# A nanobody against a helix-turn-helix protein

A single tyrosine is the only aromatic residue in this site on a helix-turn-helix domain-containing protein from Bacillaceae. It shares a helix with an isoleucine, a leucine and two glutamines, with acidic residues at the helix's end and in a neighboring patch.

Target sequence: MSCKEEKLKQLGEKLKSLRKEKEVSLVEVGRSVDLSHNFLSEIERGKKEPSNNTLRLLSKYFDIDEDELFEIIDKVPLRAMELVEEHPELQKLLSQVKKKYGEDSNKINSVSQKIITMYQEFLDEED

Starting nanobody: QVQLQESGGGLVQPGGSLRLSCAASGTISSTNLLGWYRQAPGKERELVASILGSTLTTYAESVEGRFTISRDNVKNTLYLQMNSLKPEDTAMYYCRDHNGKSWGQGTQVTVSS

Modelled complex:
Amino acid sequence: MSCKEEKLKQLGEKLKSLRKEKEVSLVEVGRSVDLSHNFLSEIERGKKEPSNNTLRLLSKYFDIDEDELFEIIDKVPLRAMELVEEHPELQKLLSQVKKKYGEDSNKINSVSQKIITMYQEFLDEED
Amino acid sequence: QVQLQESGGGLVQPGGSLRLSCAASGTISSTNLLGWYRQAPGKERELVASILGSTLTTYAESVEGRFTISRDNVKNTLYLQMNSLKPEDTAMYYCRDHNGKSWGQGTQVTVSS
Repeated sequence: MSCKEEKLKQLGEKLKSLRKEKEVSLVEVGRSVDLSHNFLSEIERGKKEPSNNTLRLLSKYFDIDEDELFEIIDKVPLRAMELVEEHPELQKLLSQVKKKYGEDSNKINSVSQKIITMYQEFLDEED
Repeated sequence: QVQLQESGGGLVQPGGSLRLSCAASGTISSTNLLGWYRQAPGKERELVASILGSTLTTYAESVEGRFTISRDNVKNTLYLQMNSLKPEDTAMYYCRDHNGKSWGQGTQVTVSS
């Protein structure tokens, strides 16, 4: 019983629960996300790992935060990858942090905590 | 329209422990930034601890090493374990969903001999 297999089963169970709550069939979901119902059935049974784009489309269909699905299977959130890809200043910063501190867990944790604090302050100021 | 409700406060002696709970009335994204704040009489509300996702935590300097924030996404509940309590920890404690902009009603913690 591998950790990966268990996480794919958990993802499949989450997606099935969302589908049952919405009271739709696999065919209906497949039509909306342009995937076959057979492929979606394999995902629900934990037999297939969906692509990042498939996870995004399913999250939009079910009206949930896509990051919830990425977290279940321990994948880097697609939004995080897109943010880094779209902003060279962030790419350079993160690369330098990795170069300087990548083997120092305490320092990486400290940097992360400072970033979270800044994000928290930003969220609170959006009144 | 998610509502937050704290519980677990009370009167405790210095050096004691309490565990606060914050239950949500609906689903909060497992990726939201959640936190505990406290407000003592006559003082401003201050951050005690925050958690992003399930594992990425921050703490106020005054509580680091004594308090532990955690969350249970299945129960949709945020926790604050408070150990080695001091009289200066006396305050009304509030939970916060920063992304949903929600506050709880608060639970009183009183540390007194």

Every structure and binding verdict here comes from computation, not experiment. Numbering is sequential along each chain, not by an antibody scheme. Substitutions are always in the binder, and each variant is built on and compared with the baseline, the best design so far.

## CDR2 and CDR1

Problem: L to I at position 56 alters a CDR2 residue resting on target I116. If only improvements are worth the budget, does it qualify?

Solution: It doesn't; predicted binding is flat, and the baseline stays. I56 still meets I116, and binder T58 gains a hydrogen bond to target Q113. Either greasy isomer seems to suit this spot.

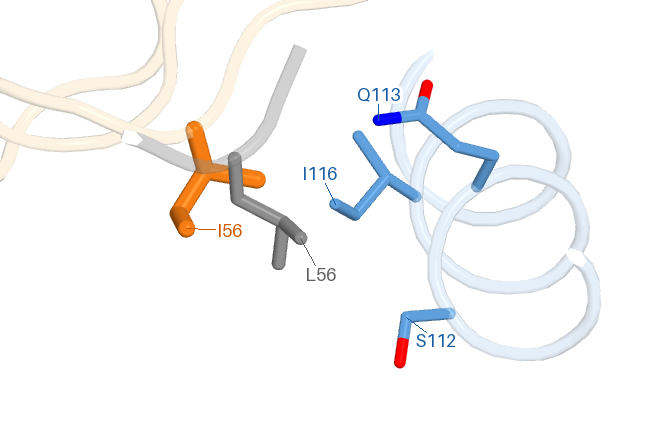
L to I at position 56, with the old side chain gray, the new one orange, and target S112, Q113 and I116 blue. In every panel, a dashed line is a polar contact in that particular model; the description keeps to bonds found in a majority of the models.

Problem: L to F at position 33 replaces a CDR1 residue lying against target Q120 and L123. How does this variant fare?

Solution: It fares worse in the prediction and has no reliable placement on the target. The ring may be too bulky here.

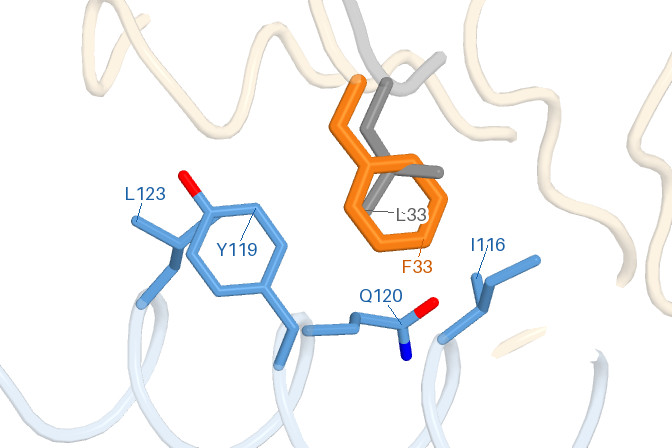
L to F at position 33, near target I116, Y119, Q120 and L123.

Problem: S to R at position 29 changes a CDR1 residue that just grazes target D65. Is affinity gained or lost?

Solution: The variant loses predicted affinity. Arginine might seem a natural partner for nearby acids, but no dependable bound arrangement emerges to explain the loss.

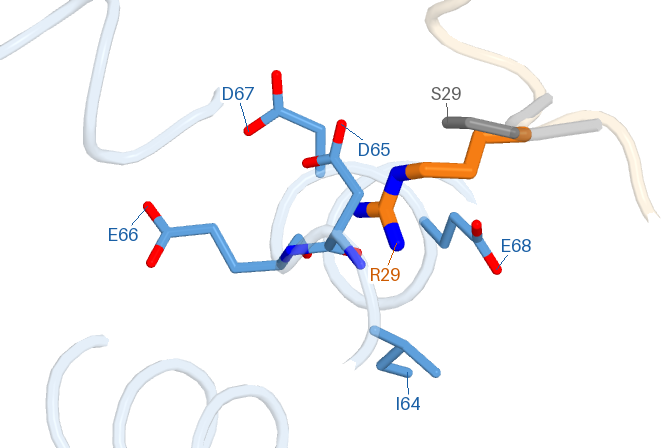
S to R at position 29, overlaid on the baseline pose near target D65, D67 and E68.

Problem: L to F at position 33 comes with L to K at position 56. The first leucine touches target Q120 and L123, the second I116. Is the pair worth keeping?

Solution: No, predicted binding declines sharply, and placement is uncertain. F33 alone does less harm, suggesting an added cost for putting a charge beside nonpolar I116.

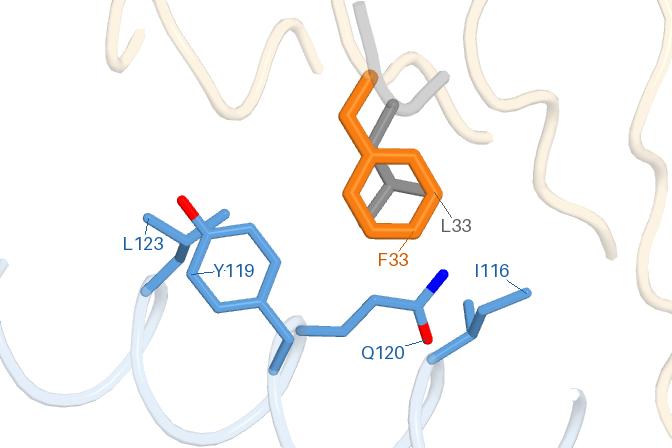
L to F at position 33 in the double variant, near target I116, Y119, Q120 and L123.

## CDR3 and the end of the helix

Problem: H to L at position 98 replaces a CDR3 residue that presses on target Q120 and L123 and hydrogen-bonds to D124. What happens to binding?

Solution: Predicted binding improves, making this the baseline. L98 keeps the packing without the hydrogen bond. Binder R96 adds a salt bridge to target D127, binder L56 reaches S112, and binder L33 trades L123 for I116. Leucine probably matches the nonpolar surface of L123 and the Q120 stem better.

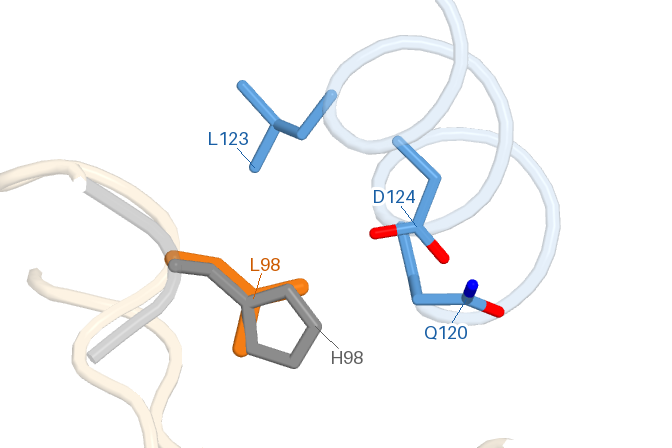
H to L at position 98, near target Q120, L123 and D124.

Problem: N to V at position 99 accompanies K to I at position 101. N99 hydrogen-bonds to target Y119, while K101 bonds to the L123 backbone and pairs with E126 and D127. Does this raise, lower or preserve binding?

Solution: It lowers predicted binding greatly, leaving no trustworthy pose. Neither new side chain can make those polar bonds, a likely cause, though the blame cannot be divided.

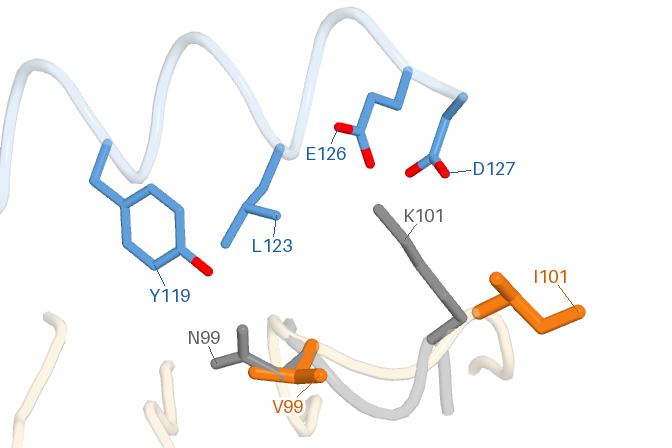
N to V at position 99 and K to I at position 101, overlaid on the baseline pose near target Y119, L123, E126 and D127.

Problem: T to S at position 31 joins L to Y at position 98. T31 touches and hydrogen-bonds to target D67; L98 rests on Q120 and L123. Does this variant earn a place in the budget?

Solution: It doesn't; predicted binding goes down. S31 bonds to D65 instead, and Y98 keeps both partners. Among other shifts, binder R96 loses target D127 and binder L47 leaves Q120. The larger ring may nudge the interface, but neither substitution is isolated.

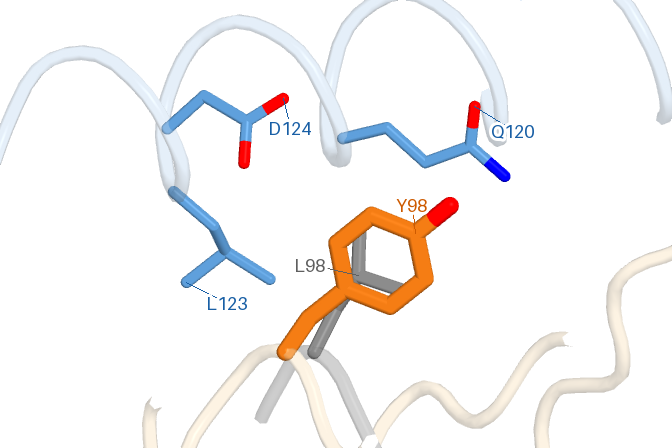
L to Y at position 98, near target Q120, L123 and D124.

Problem: L to Q at position 98 puts an amide in place of the leucine against target Q120 and L123. How does it compare with the baseline?

Solution: It is predicted to fare worse. Q98 keeps Q120 and hydrogen-bonds to D124 but leaves L123, whose backbone also loses its bond to binder K101. As with histidine, bonding to D124 seems worth less than leucine's nonpolar fit.

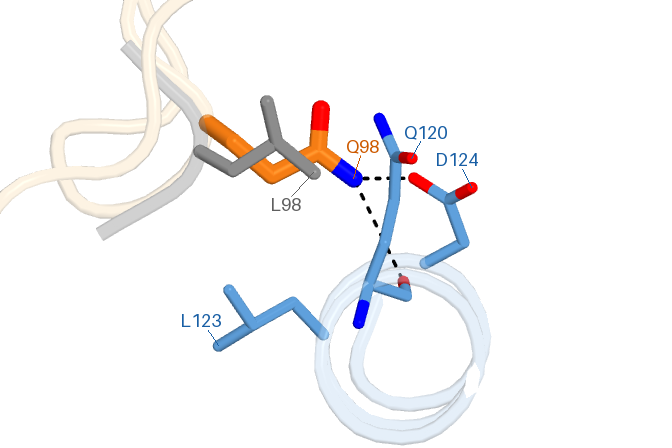
L to Q at position 98, near target Q120, L123 and D124.

## CDR2 and CDR3 along the helix

Problem: L to V at position 56 comes with T to P at position 57. L56 lies against target S112 and I116, and the T57 backbone hydrogen-bonds to Q113. Is affinity gained or lost?

Solution: Neither; predicted affinity is about unchanged, so the baseline stays. Both new residues merely brush Q113, and binder L33 and T58 leave target I116. The contacts don't explain this tolerance.

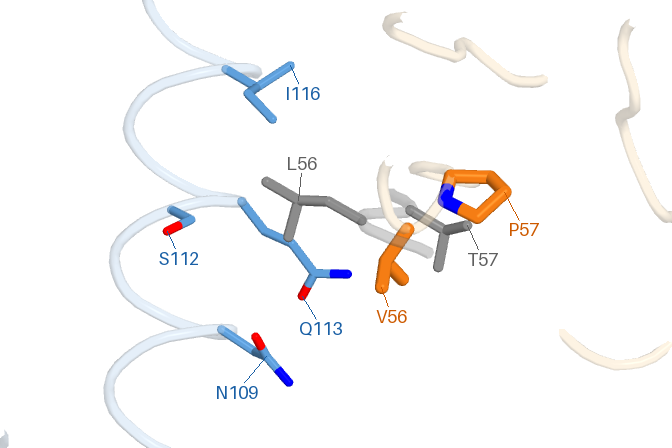
L to V at position 56 and T to P at position 57, near target S112, Q113 and I116.

Problem: N to S at position 99 shortens the residue that hydrogen-bonds to target Y119. Would it be worth adopting?

Solution: No, predicted binding falls steeply. S99 finds no lasting partner, and binder K101 loses target D127 and the L123 backbone. Asparagine probably both reaches the tyrosine and steadies the loop.

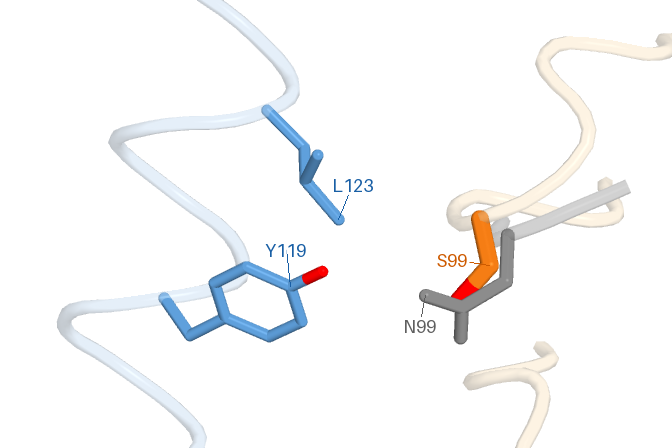
N to S at position 99, near target Y119 and L123.

Problem: L to K at position 56 joins L to V at position 98. L56 contacts target S112 and I116; L98 contacts Q120 and L123. What happens to binding?

Solution: Predicted binding deteriorates badly, with no convincing pose. A charge beside I116 and a shorter reach toward L123 could each contribute.

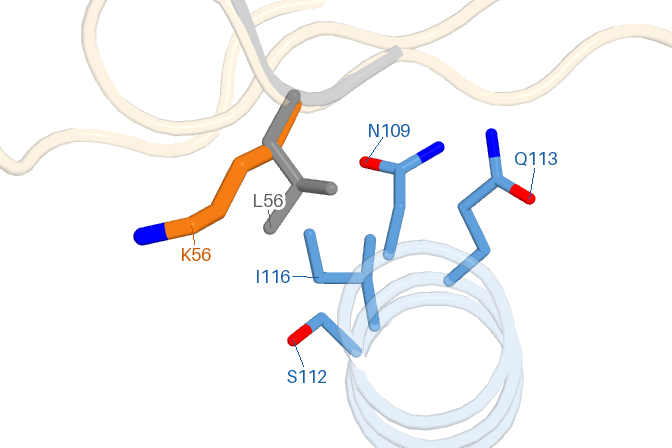
L to K at position 56, overlaid on the baseline pose near target S112, Q113 and I116.

Problem: S to R at position 54 changes a CDR2 residue with no consistent target contact in the baseline. Does it raise, lower or preserve binding?

Solution: It roughly preserves predicted binding and is not adopted. R54 also lacks a stable partner, which probably explains the indifference.

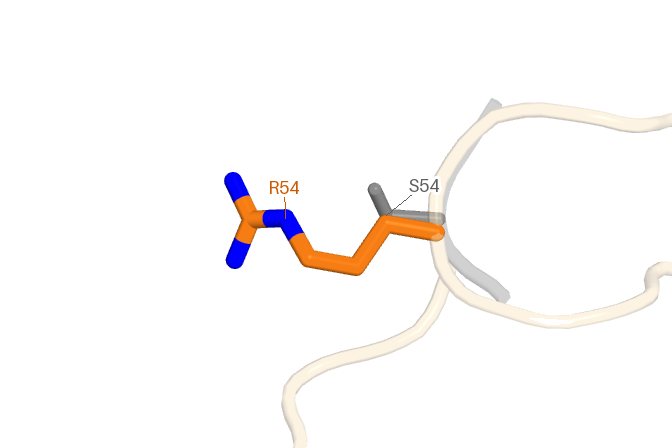
S to R at position 54, with no target residue close enough to draw.

## CDR1 and the acidic flanks

Problem: T to Y at position 27 enlarges a CDR1 residue that only skims target E68. Does it qualify as an improvement?

Solution: It qualifies; predicted binding goes up, and this becomes the baseline. Y27 packs against E68, its ring plausibly spanning a gap that threonine cannot.

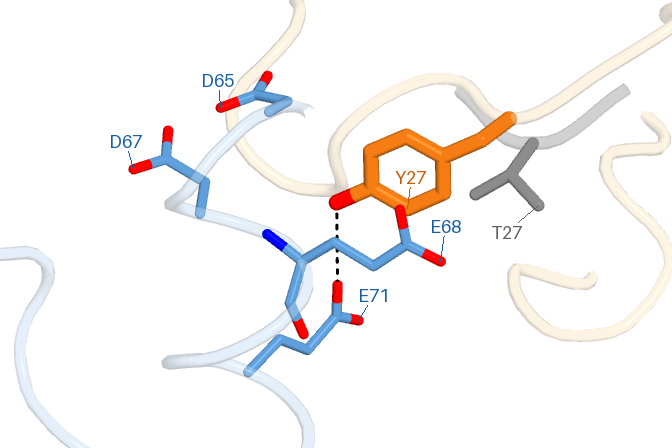
T to Y at position 27, near target D65, D67, E68 and E71.

Problem: L to P at position 33 replaces a leucine now touching target I116 and Q120. How does this variant fare?

Solution: It fares far worse in the prediction and cannot be placed reliably. Proline has less reach and no backbone NH, so it may disturb both packing and local structure.

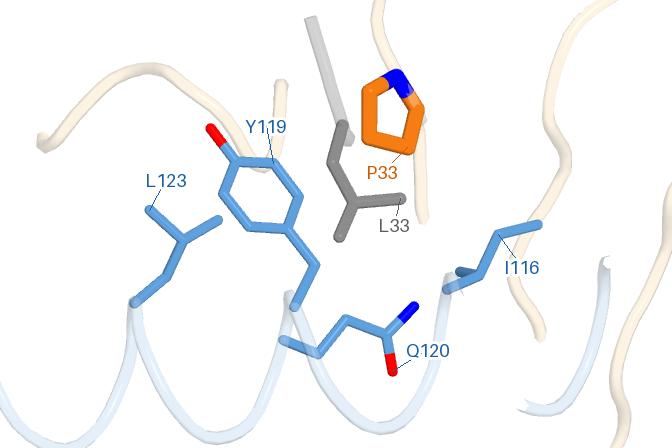
L to P at position 33, near target I116, Y119, Q120 and L123.

Problem: S to R at position 54 accompanies R to K at position 96. S54 has no regular partner, while R96 forms salt bridges with target D124 and D127. Is affinity gained or lost?

Solution: The variant gains predicted affinity and becomes the baseline, carrying both substitutions. K96 keeps both bridges, and R54 remains unengaged. R54 alone was neutral on an earlier baseline, which points toward lysine, but K96 is never tested alone and the contacts don't explain the gain.

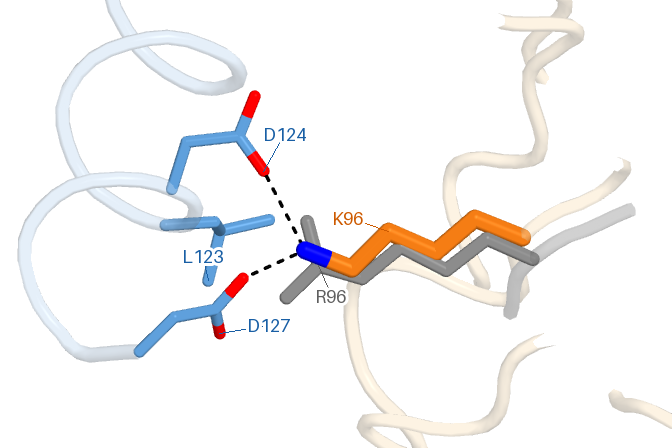
R to K at position 96, near target L123, D124 and D127.

Problem: L to I at position 33 moves the branch point of a residue now resting on target Q120. Is it worth keeping?

Solution: No, predicted binding declines. I33 touches Y119 and Q120, and binder S50 gains a hydrogen bond to Q120, but binder L98 loses target L123 and binder T58 loses I116. Shape, beyond greasiness, seems to matter here.

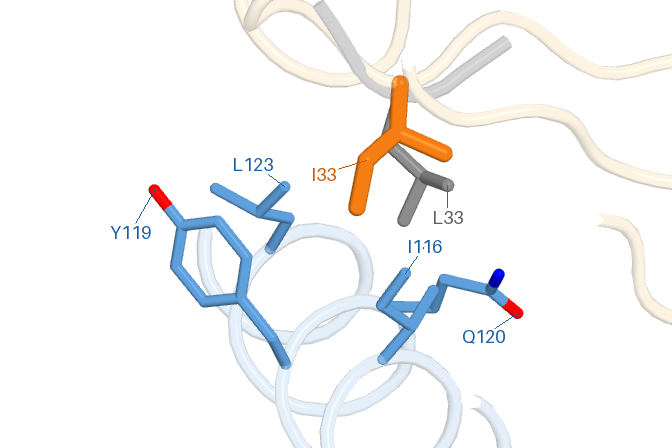
L to I at position 33, near target I116, Y119, Q120 and L123.

## What this target wants

The best design carries Y27, R54, K96 and L98. Its predicted binding is far better than the start's, with moderate confidence in the modelled interface.

Final nanobody: QVQLQESGGGLVQPGGSLRLSCAASGYISSTNLLGWYRQAPGKERELVASILGRTLTTYAESVEGRFTISRDNVKNTLYLQMNSLKPEDTAMYYCKDLNGKSWGQGTQVTVSS

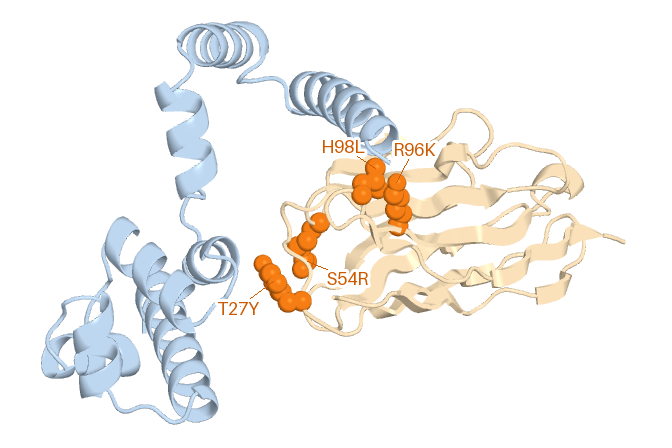
The final complex, with the target pale blue, the binder pale orange, and side chains that differ from the start as orange spheres.

The predictions favor nonpolar cover along the target helix: leucines at binder positions 33 and 98 against Q120, with L98 also reaching L123. Near target I116 they accept leucine or isoleucine at binder position 56, and even valine when paired with P57.

Around that core, they favor binder N99 for target Y119, binder K96 and K101 for the acids D124, E126 and D127, and binder Y27 against target E68. Position 54 tolerates serine or arginine.

They disfavor phenylalanine, proline or isoleucine at binder position 33, histidine or glutamine at 98, and serine at 99. Lysine at 56 is suspect, though only tried in combinations. Despite the site's acidity, added positive charge does not assure better predicted binding, as binder R29 shows.